Substitutions in a nanobody against the naphthalene 1,2-dioxygenase ferredoxin

We start with a nanobody that lies against its target using framework residues as well as all three CDR loops, mostly over loops on the target's surface. That target is the ferredoxin subunit of the naphthalene 1,2-dioxygenase system from Burkholderiales. Every structure here, and every rise or fall in binding, is computed rather than measured.

The target sequence: MNWIKVASAQELSNDEAKTVNVAGHGVALFRIDDEFFATDSMCTHATALLSEGYIEDGCVECPLHQGRFDVRTGRAMCAPVTVDLRTHTVKREGDDIYVLSPASP

The starting nanobody: QLQLVESGGGLVQPGGSLRLSCEASGSLISLFLVAWYRQAPGKQRELVAWILSDGMTFYADSVKGRFTISRDNAKNTVYLQMNSLRPEDTAIYYCAAMDRRRFPWSEHWGKGTPVTVSS

In silico complex, binder last:
């Protein structure tokens, strides 16, 4: 497993997210209360990026069908979503944000 | 208004290659997030690969290194190049696109193209 630098902390404000590339995998990086969290970027229910969803109270709403996920845990919180998001391990070293990748391609 | 038509599926031997096409009409494909999904009989649909409007590409773990998604704007088409095919890749492959130009977002699907990997 390798740490991949995906962003600088200054790229995101609280309650913002962006899709980042982690060894070819699409990951949504979130900033919540000055902490960073990561999930798979594609909604489990529809062709929609969670980085473009509405973020409030530590949850993200899929922009297409309004299913909600807990950002910290990936847990699907309400219909229509029923399948949890995969989460990814994040660390911060100074201004650099890293996501743990299972393997390099 | 956006219409998607997949093509390029068929029967292929293990280790072989196919290139799937997703041709768009009614709008420019470059404006959309475009994804390939697949669904084998009796299984849930799974995401295979996707490409953003800016050209960044992403892949499922099971296909990284073997499949390549690309876009040809002049032909208004997104491709999935599938190499080193395995029997586990047997499925109906679907192209989907999300229109993010205005709320509410909308999702568009093709009808699918079948791929069979068998000896």
């Amino acid at each position: 497993m390798n740490w991949i630098k995906v962003a600088s902390a200054q790229e995101l404000s609280n309650d913002e997210a962006k899709t980042v590339n982690v060894a070819g995998h699409g990951v949504a990086l979130f900033r919540i209360d000055d902490e960073f969290f990561a999930t798979d970027s594609m909604c489990t229910h529809a062709t929609a990026l969670l980085s473009e969803g509405y973020i409030e109270d530590g949850c993200v709403e899929c922009p297409l069908h309004q299913g909600r996920f807990d950002v910290r845990t990936g847990r699907a919180m309400c219909a229509p979503v029923t399948v949890d998001l995969r989460t990814h391990t994040v660390k911060r070293e100074g201004d650099d944000i890293y996501v743990l990748s299972p393997a390099s391609p | 208004q956006l219409q998607l038509v997949e093509s390029g599926g068929g029967l292929v031997q293990p280790g072989g290659s196919l290139r799937l096409s997703c041709e768009a009409s009614g709008s420019l494909i470059s404006l959309f997030l475009v994804a390939w999904y697949r669904q084998a009989p009796g299984k849930q649909r799974e995401l295979v690969a996707w490409i953003l409007s800016d050209g960044m590409t992403f892949y499922a773990d099971s296909v990284k290194g073997r499949f390549t998604i690309s876009r040809d704007n002049a032909k208004n088409t997104v491709y999935l190049q599938m190499n080193s095919l395995r029997p586990e890749d047997t499925a109906i492959y679907y192209c989907a696109a999300m229109d993010r130009r205005r709320f509410p977002w909308s999702e568009h699907w093709g009808k699918g193209t079948p791929v069979t990997v068998s000896s």

Numbering runs sequentially along each chain, with no antibody scheme. The nanobody's Leu33, Leu47 and Trp50 gather around target Met42, while its Tyr37, Met98 and Glu107 meet target Thr47. In CDR2, Phe58 and Tyr59 lie along the target stretch from Thr19 to Gly26. Salt bridges join binder Asp61 to target Arg86 and binder Arg100 to target Glu52. All substitutions are in the nanobody, and each mutant is built on and compared with the current lead, the best design so far.

1. We begin in CDR3 with Trp105→Tyr/Glu107→Ile. The tryptophan rests on target Pro63, and the glutamate hydrogen-bonds to target Thr47, including its backbone, and touches Leu64. Predicted affinity is much lower. The mutant has no reliable placement on the target. Isoleucine cannot supply those hydrogen bonds, which is a plausible cause, though the smaller ring at 105 may also matter.

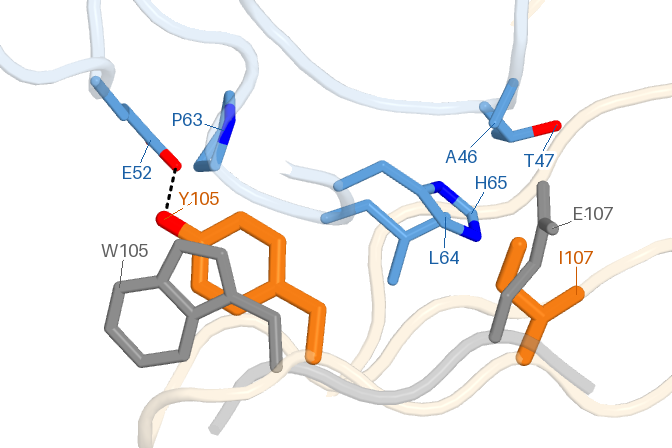
Trp105→Tyr/Glu107→Ile near target Thr47, Pro63 and Leu64, with old side chains gray, new ones orange and target residues blue. Each close-up shows one of several predicted models, with close polar atoms joined by dashes; some don't hold up in repeat predictions, and the text doesn't count them.

2. Phe58→Trp/Trp105→Phe enlarges one aromatic side chain and shrinks another. Phe58 lies against target Thr19, Asn21, His25 and Gly26, and Trp105 against target Pro63. The modelled interface deteriorates sharply, leaving no dependable contacts to read. Aromatic character alone seems insufficient, but we cannot say which substitution costs more.

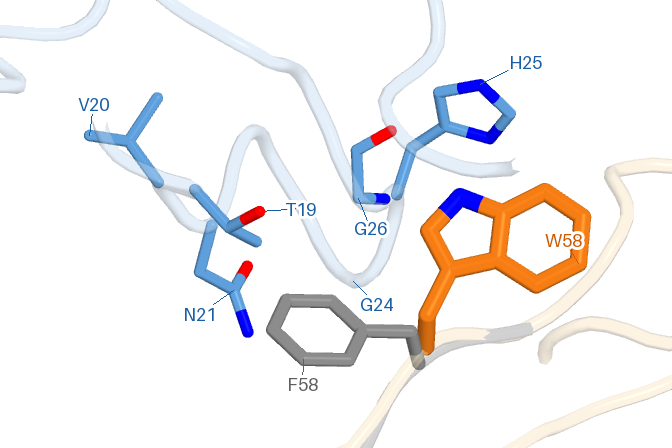
Phe58→Trp laid onto the earlier design's pose, beside target Thr19, Asn21, His25 and Gly26.

3. Now take Phe58→Tyr alone, which adds a hydroxyl to the ring lying on that same target stretch. Predicted affinity is far lower, and the binding position becomes uncertain. Perhaps the site has little room for a longer side chain, or the hydroxyl gives up water without finding a partner.

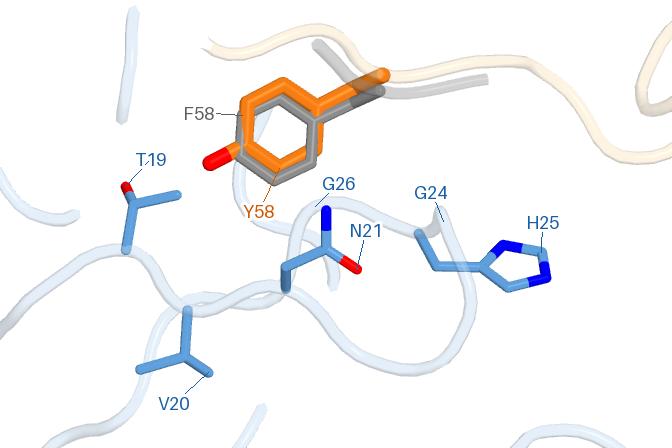
Phe58→Tyr with target Thr19, Asn21, His25 and Gly26.

4. Next comes Tyr59→Phe/Arg100→Leu. Tyr59 makes a backbone-to-backbone hydrogen bond with target Gly24, and Arg100 pairs with target Glu52. Predicted affinity is lower, and no trustworthy arrangement emerges. Phenylalanine could still make the backbone bond, whereas leucine would put a hydrocarbon beside a carboxylate. That mismatch may contribute, but the two effects are not separated.

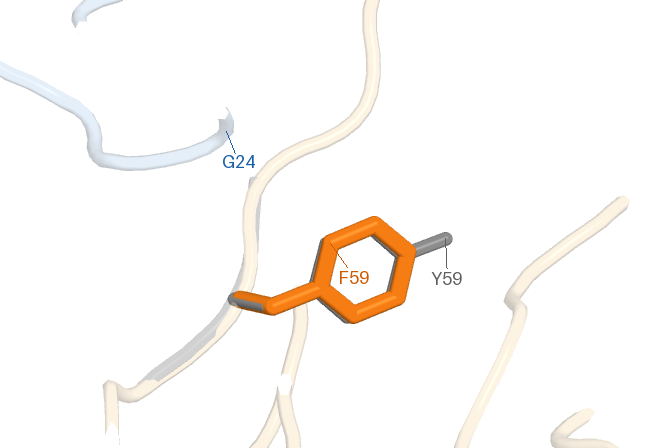
Tyr59→Phe next to target Gly24.

5. Glu107→Leu changes only the glutamate that bonds to target Thr47 and leans on Leu64. The result is a large deterioration of the modelled interface, with no well-defined pose. Leucine is similar in size, but its side chain accepts no hydrogen bonds, so the polar link to Thr47 is probably what this position contributes.

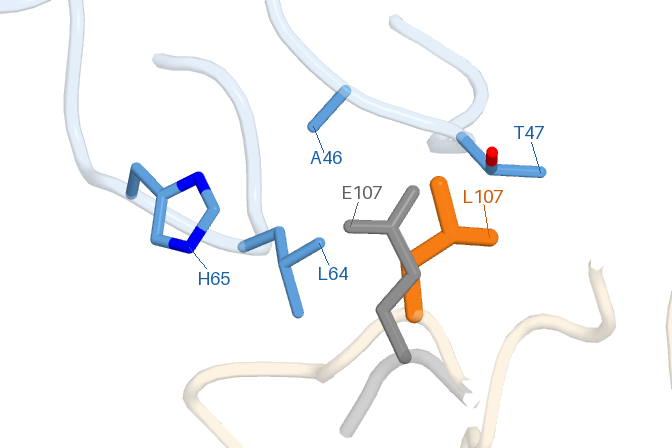
Glu107→Leu overlaid on the earlier pose, with target Ala46, Thr47, Leu64 and His65.

6. In Leu33→Trp/Tyr59→His, we replace the CDR1 leucine that sits on target Met42 and Leu49, along with the tyrosine whose backbone bonds to target Gly24. Predicted affinity comes out much lower, and the complex cannot be placed with confidence. An indole may be too bulky for the leucine's space, although the histidine could share the responsibility.

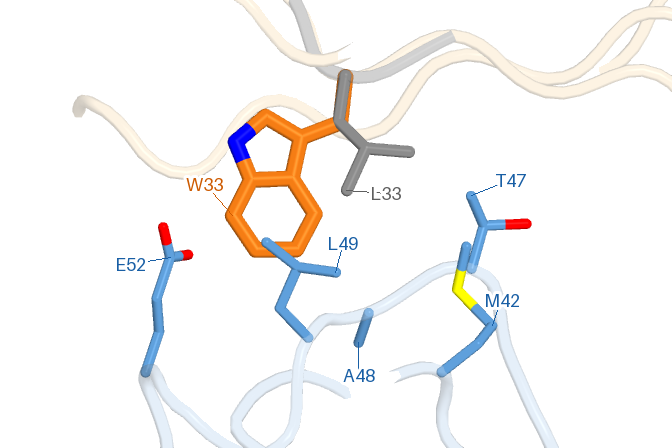
Leu33→Trp set onto the earlier pose, among target Met42, Thr47, Ala48 and Leu49.

7. Leu33→Gln puts a polar amide where the leucine meets target Met42 and Leu49. The modelled interface deteriorates severely, and the new contacts are unresolved. Both of those target side chains are hydrophobic, so glutamine would probably be partly buried with little to satisfy its amide.

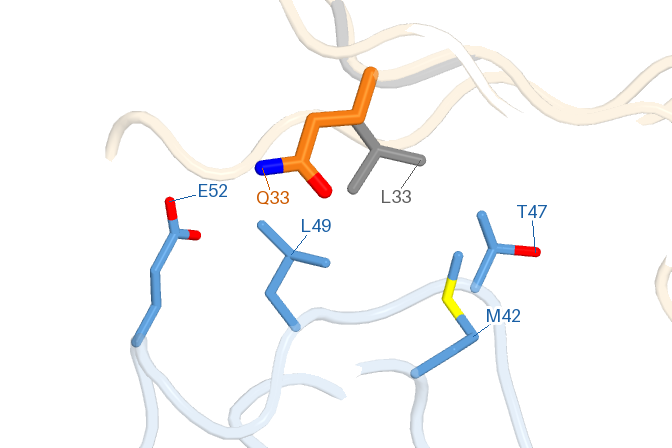
Leu33→Gln on the earlier pose, facing target Met42, Thr47 and Leu49.

8. Trp50→Asn removes a CDR2 indole that spans target Gly26, Ser41, Met42 and Leu49. Here predicted affinity is far lower. No settled binding mode appears, and the likely reason is that a short, polar side chain cannot cover the broad, largely nonpolar surface under the tryptophan.

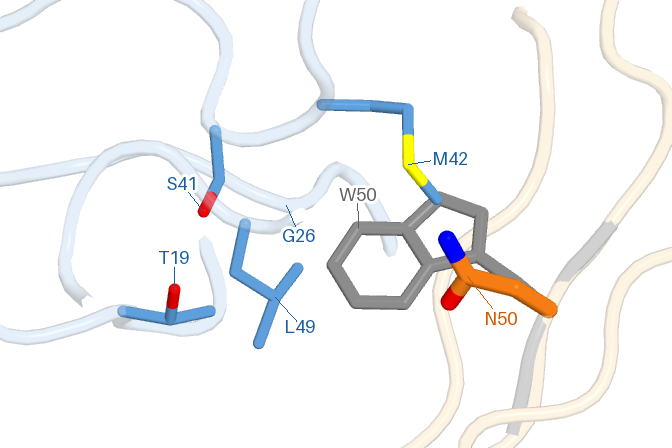
Trp50→Asn superimposed on the earlier pose, with target Gly26, Ser41, Met42 and Leu49.

9. Met98→Ser/Phe103→Gly trims two CDR3 side chains. Met98 touches target Thr47 and Ala48, while Phe103 has no lasting contact with the target. The modelled interface improves greatly, and this mutant becomes the current lead. Ser98 stays against Thr47 and hydrogen-bonds to its backbone, and Gly103 makes no stable contact. Binder Leu33 now reaches target Thr47 and Ala48, and binder Trp105 reaches target Leu64. Serine may let the surfaces close up, but glycine could also help by reshaping the loop, so the credit belongs to the pair.

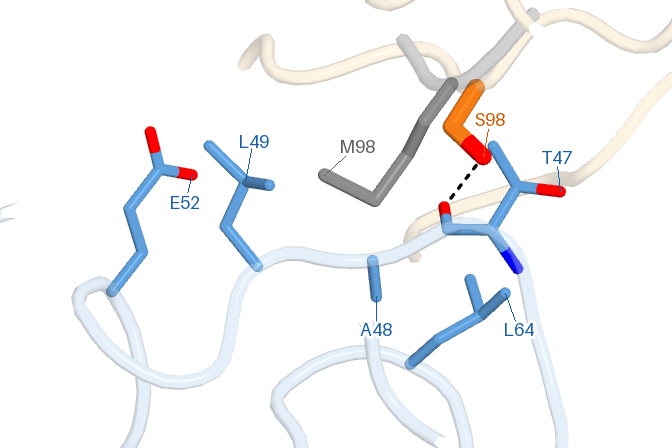
Met98→Ser beside target Thr47, Ala48 and Leu49.

10. With Ser98 and Gly103 carried forward, we turn to Trp50→Leu/Glu107→Phe. Trp50 covers target Gly26, Met42 and Leu49, and Glu107 still bonds to target Thr47. Predicted affinity is much lower, with no credible pose. The mutant gives up both hydrophobic area and a hydrogen-bonding group, and either loss could be responsible.

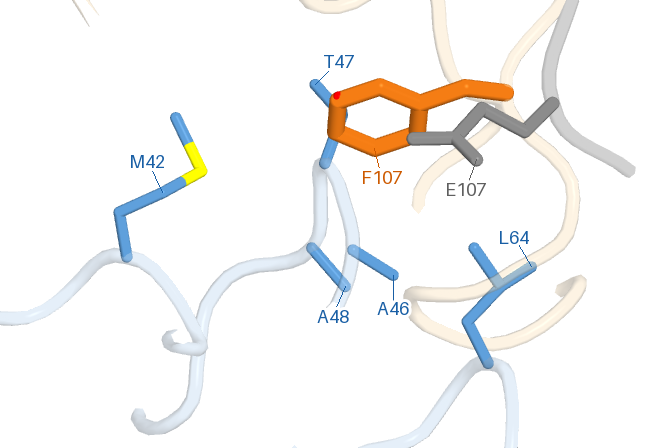
Glu107→Phe placed on the earlier pose, near target Ala46, Thr47 and Leu64.

11. Phe58→His/Ser98→Glu alters the ring on target Asn21, His25 and Gly26, and the serine bonded to the backbone of target Thr47. The modelled interface deteriorates markedly, and its geometry is uncertain. Glutamate might crowd Thr47 and bring a second negative charge near binder Glu107. The histidine's share is unknown.

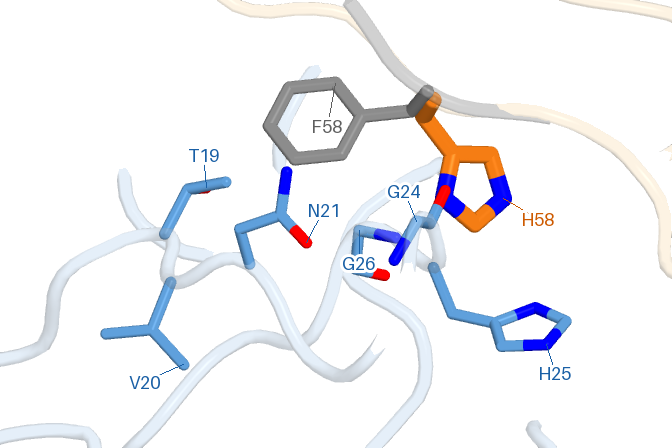
Phe58→His laid over the earlier pose, with target Asn21, His25 and Gly26.

12. Ser98→Ile/Glu107→Tyr replaces two side chains that both hydrogen-bond to the backbone of target Thr47. Predicted affinity ends up far lower than the current lead's. Without a reliable structure we can only infer that a branched hydrocarbon and a large ring are poor partners for this patch of backbone.

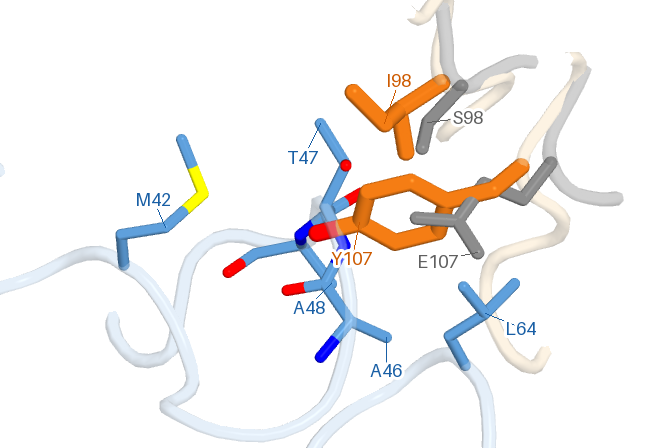
Ser98→Ile/Glu107→Tyr on the earlier pose, around target Thr47, Ala48 and Leu64.

13. Phe58→Tyr returns, now alongside Ser98 and Gly103, where the phenylalanine touches target Asn21, His25 and Gly26. Once again predicted affinity is much lower. This time we can see the contacts: tyrosine keeps those partners and adds target Thr19. They do not explain the loss, but the extra hydroxyl is disfavored in both backgrounds.

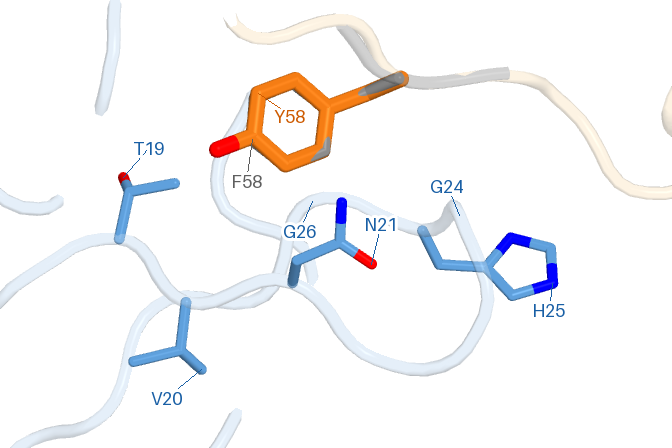
Phe58→Tyr against target Thr19, Asn21, His25 and Gly26.

14. Ala96→Leu enlarges a residue at the base of CDR3 that only grazes target Thr47. The modelled interface deteriorates steeply. Leu96 does press against Thr47, and binder Thr57 gains a backbone hydrogen bond to target Asn21. However, binder Leu33 loses target Thr47 and Ala48, and binder Glu107 no longer packs against Thr47. The added bulk appears to displace its neighbors.

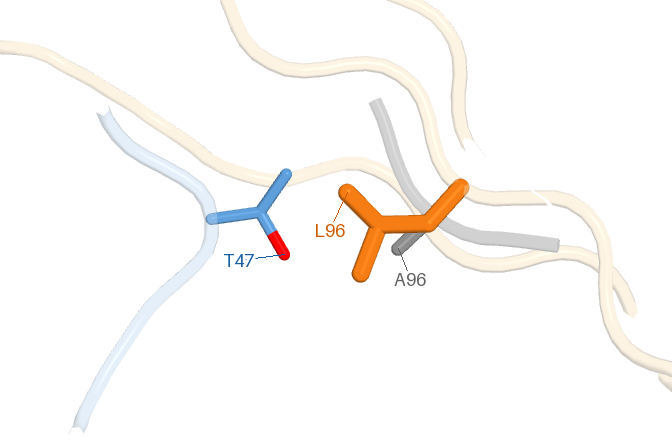
Ala96→Leu next to target Thr47.

15. Phe58→Ser takes away the ring that rests on target Asn21, His25 and Gly26. Predicted affinity is higher, and Ser58 joins the current lead. The serine keeps contact with His25 and hydrogen-bonds to the backbone of Gly26. Nearby, binder Trp50 reaches target Thr19, binder Leu52 meets target Leu49, and the backbone of binder Thr57 bonds to target Asn21. A small polar residue probably lets CDR2 settle closer, with its hydroxyl held much nearer the main chain than tyrosine's.

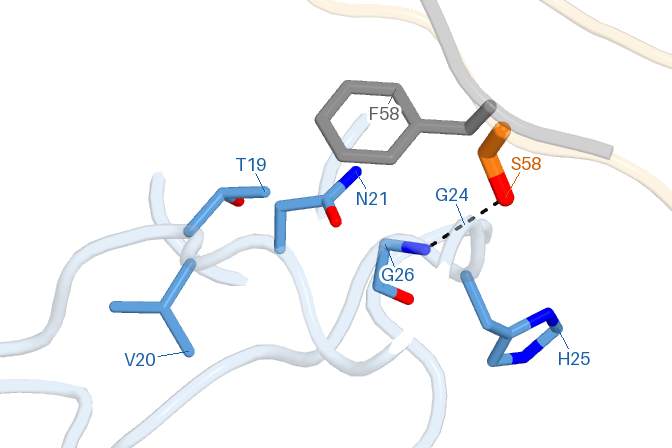
Phe58→Ser with target Asn21, His25 and Gly26.

16. Consider Ile29→Ser/Arg100→Asn. Ile29, in CDR1, has no persistent target contact, and Arg100 forms the salt bridge with target Glu52. The modelled interface improves, so both substitutions pass into the current lead. Neither new residue holds on to the target, but binder Phe32 now lies against target Leu49 and Glu52. Binder Trp50 loses target Thr19, and binder Ser98 loses its packing on target Thr47 while keeping the hydrogen bond. Either substitution may have made way for Phe32, and the salt bridge appears dispensable in this setting.

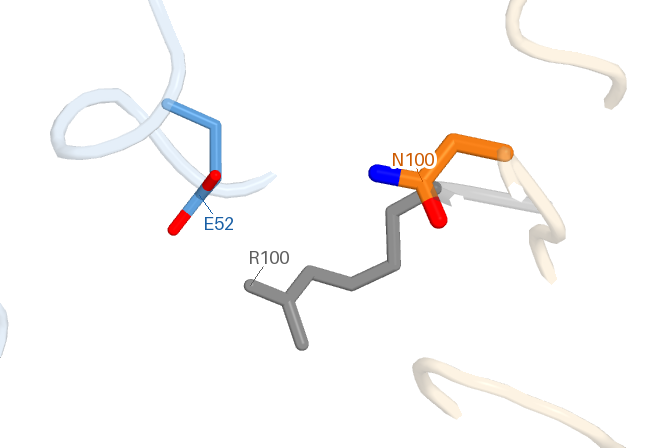
Arg100→Asn beside target Glu52.

17. Ser106→Gln/Glu107→Tyr changes a serine that just brushes target Leu64 and the glutamate bonded to target Thr47. Predicted affinity is far lower, and the nanobody finds no convincing position. Glutamine's effect is not isolated, but the result agrees with every other mutant lacking the carboxylate at 107.

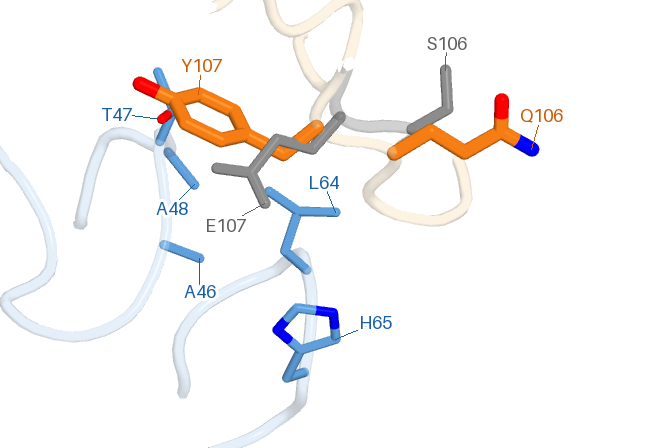
Ser106→Gln/Glu107→Tyr overlaid on the earlier pose, near target Thr47, Leu64 and His65.

The best design of the series therefore carries Ile29→Ser/Phe58→Ser/Met98→Ser/Arg100→Asn/Phe103→Gly. Its predicted affinity is far higher than that of the starting design, and its interface is modelled with confidence.

Its sequence: QLQLVESGGGLVQPGGSLRLSCEASGSLSSLFLVAWYRQAPGKQRELVAWILSDGMTSYADSVKGRFTISRDNAKNTVYLQMNSLRPEDTAIYYCAASDNRRGPWSEHWGKGTPVTVSS

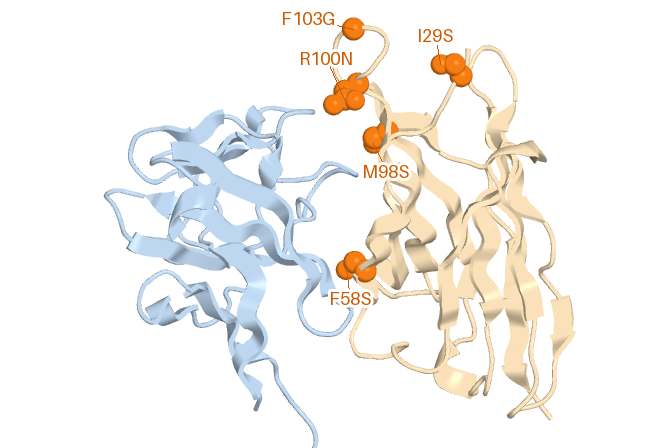
The whole final complex, with the target pale blue, the nanobody pale orange and the side chains that differ from the start as orange spheres.

So what does this target want from a binder? The predictions favor, first, hydrogen-bonding partners around target Thr47, supplied by binder Tyr37, Ser98 and Glu107. The case is most direct for the glutamate, since replacing it alone with leucine is very costly. Serine at 98 is supported only in combination with glycine at 103.

Second, they favor hydrophobic cover over target Met42 and Leu49, with leucine at binder position 33 and tryptophan at 50, flanked by binder Phe32, Leu47 and Leu52. Binder Trp105 extends the cover to target Ala48, Glu52, Pro63 and Leu64, though no mutant changes it alone.

Third, they favor a close, backbone-directed fit along target Ala23 to Gly26. A small serine at binder position 58, the backbone of binder Tyr59 and binder Lys64 all form hydrogen bonds there. The salt bridge from binder Asp61 to target Arg86 also remains, with its importance untested, while the one to target Glu52 appears optional.

The things to avoid, on these predictions, are polar amides at binder positions 33 and 50, hydrophobic or aromatic replacements at 107, a larger aromatic side chain at 58, and added bulk at 96, where alanine seems to leave its neighbors room to reach the target.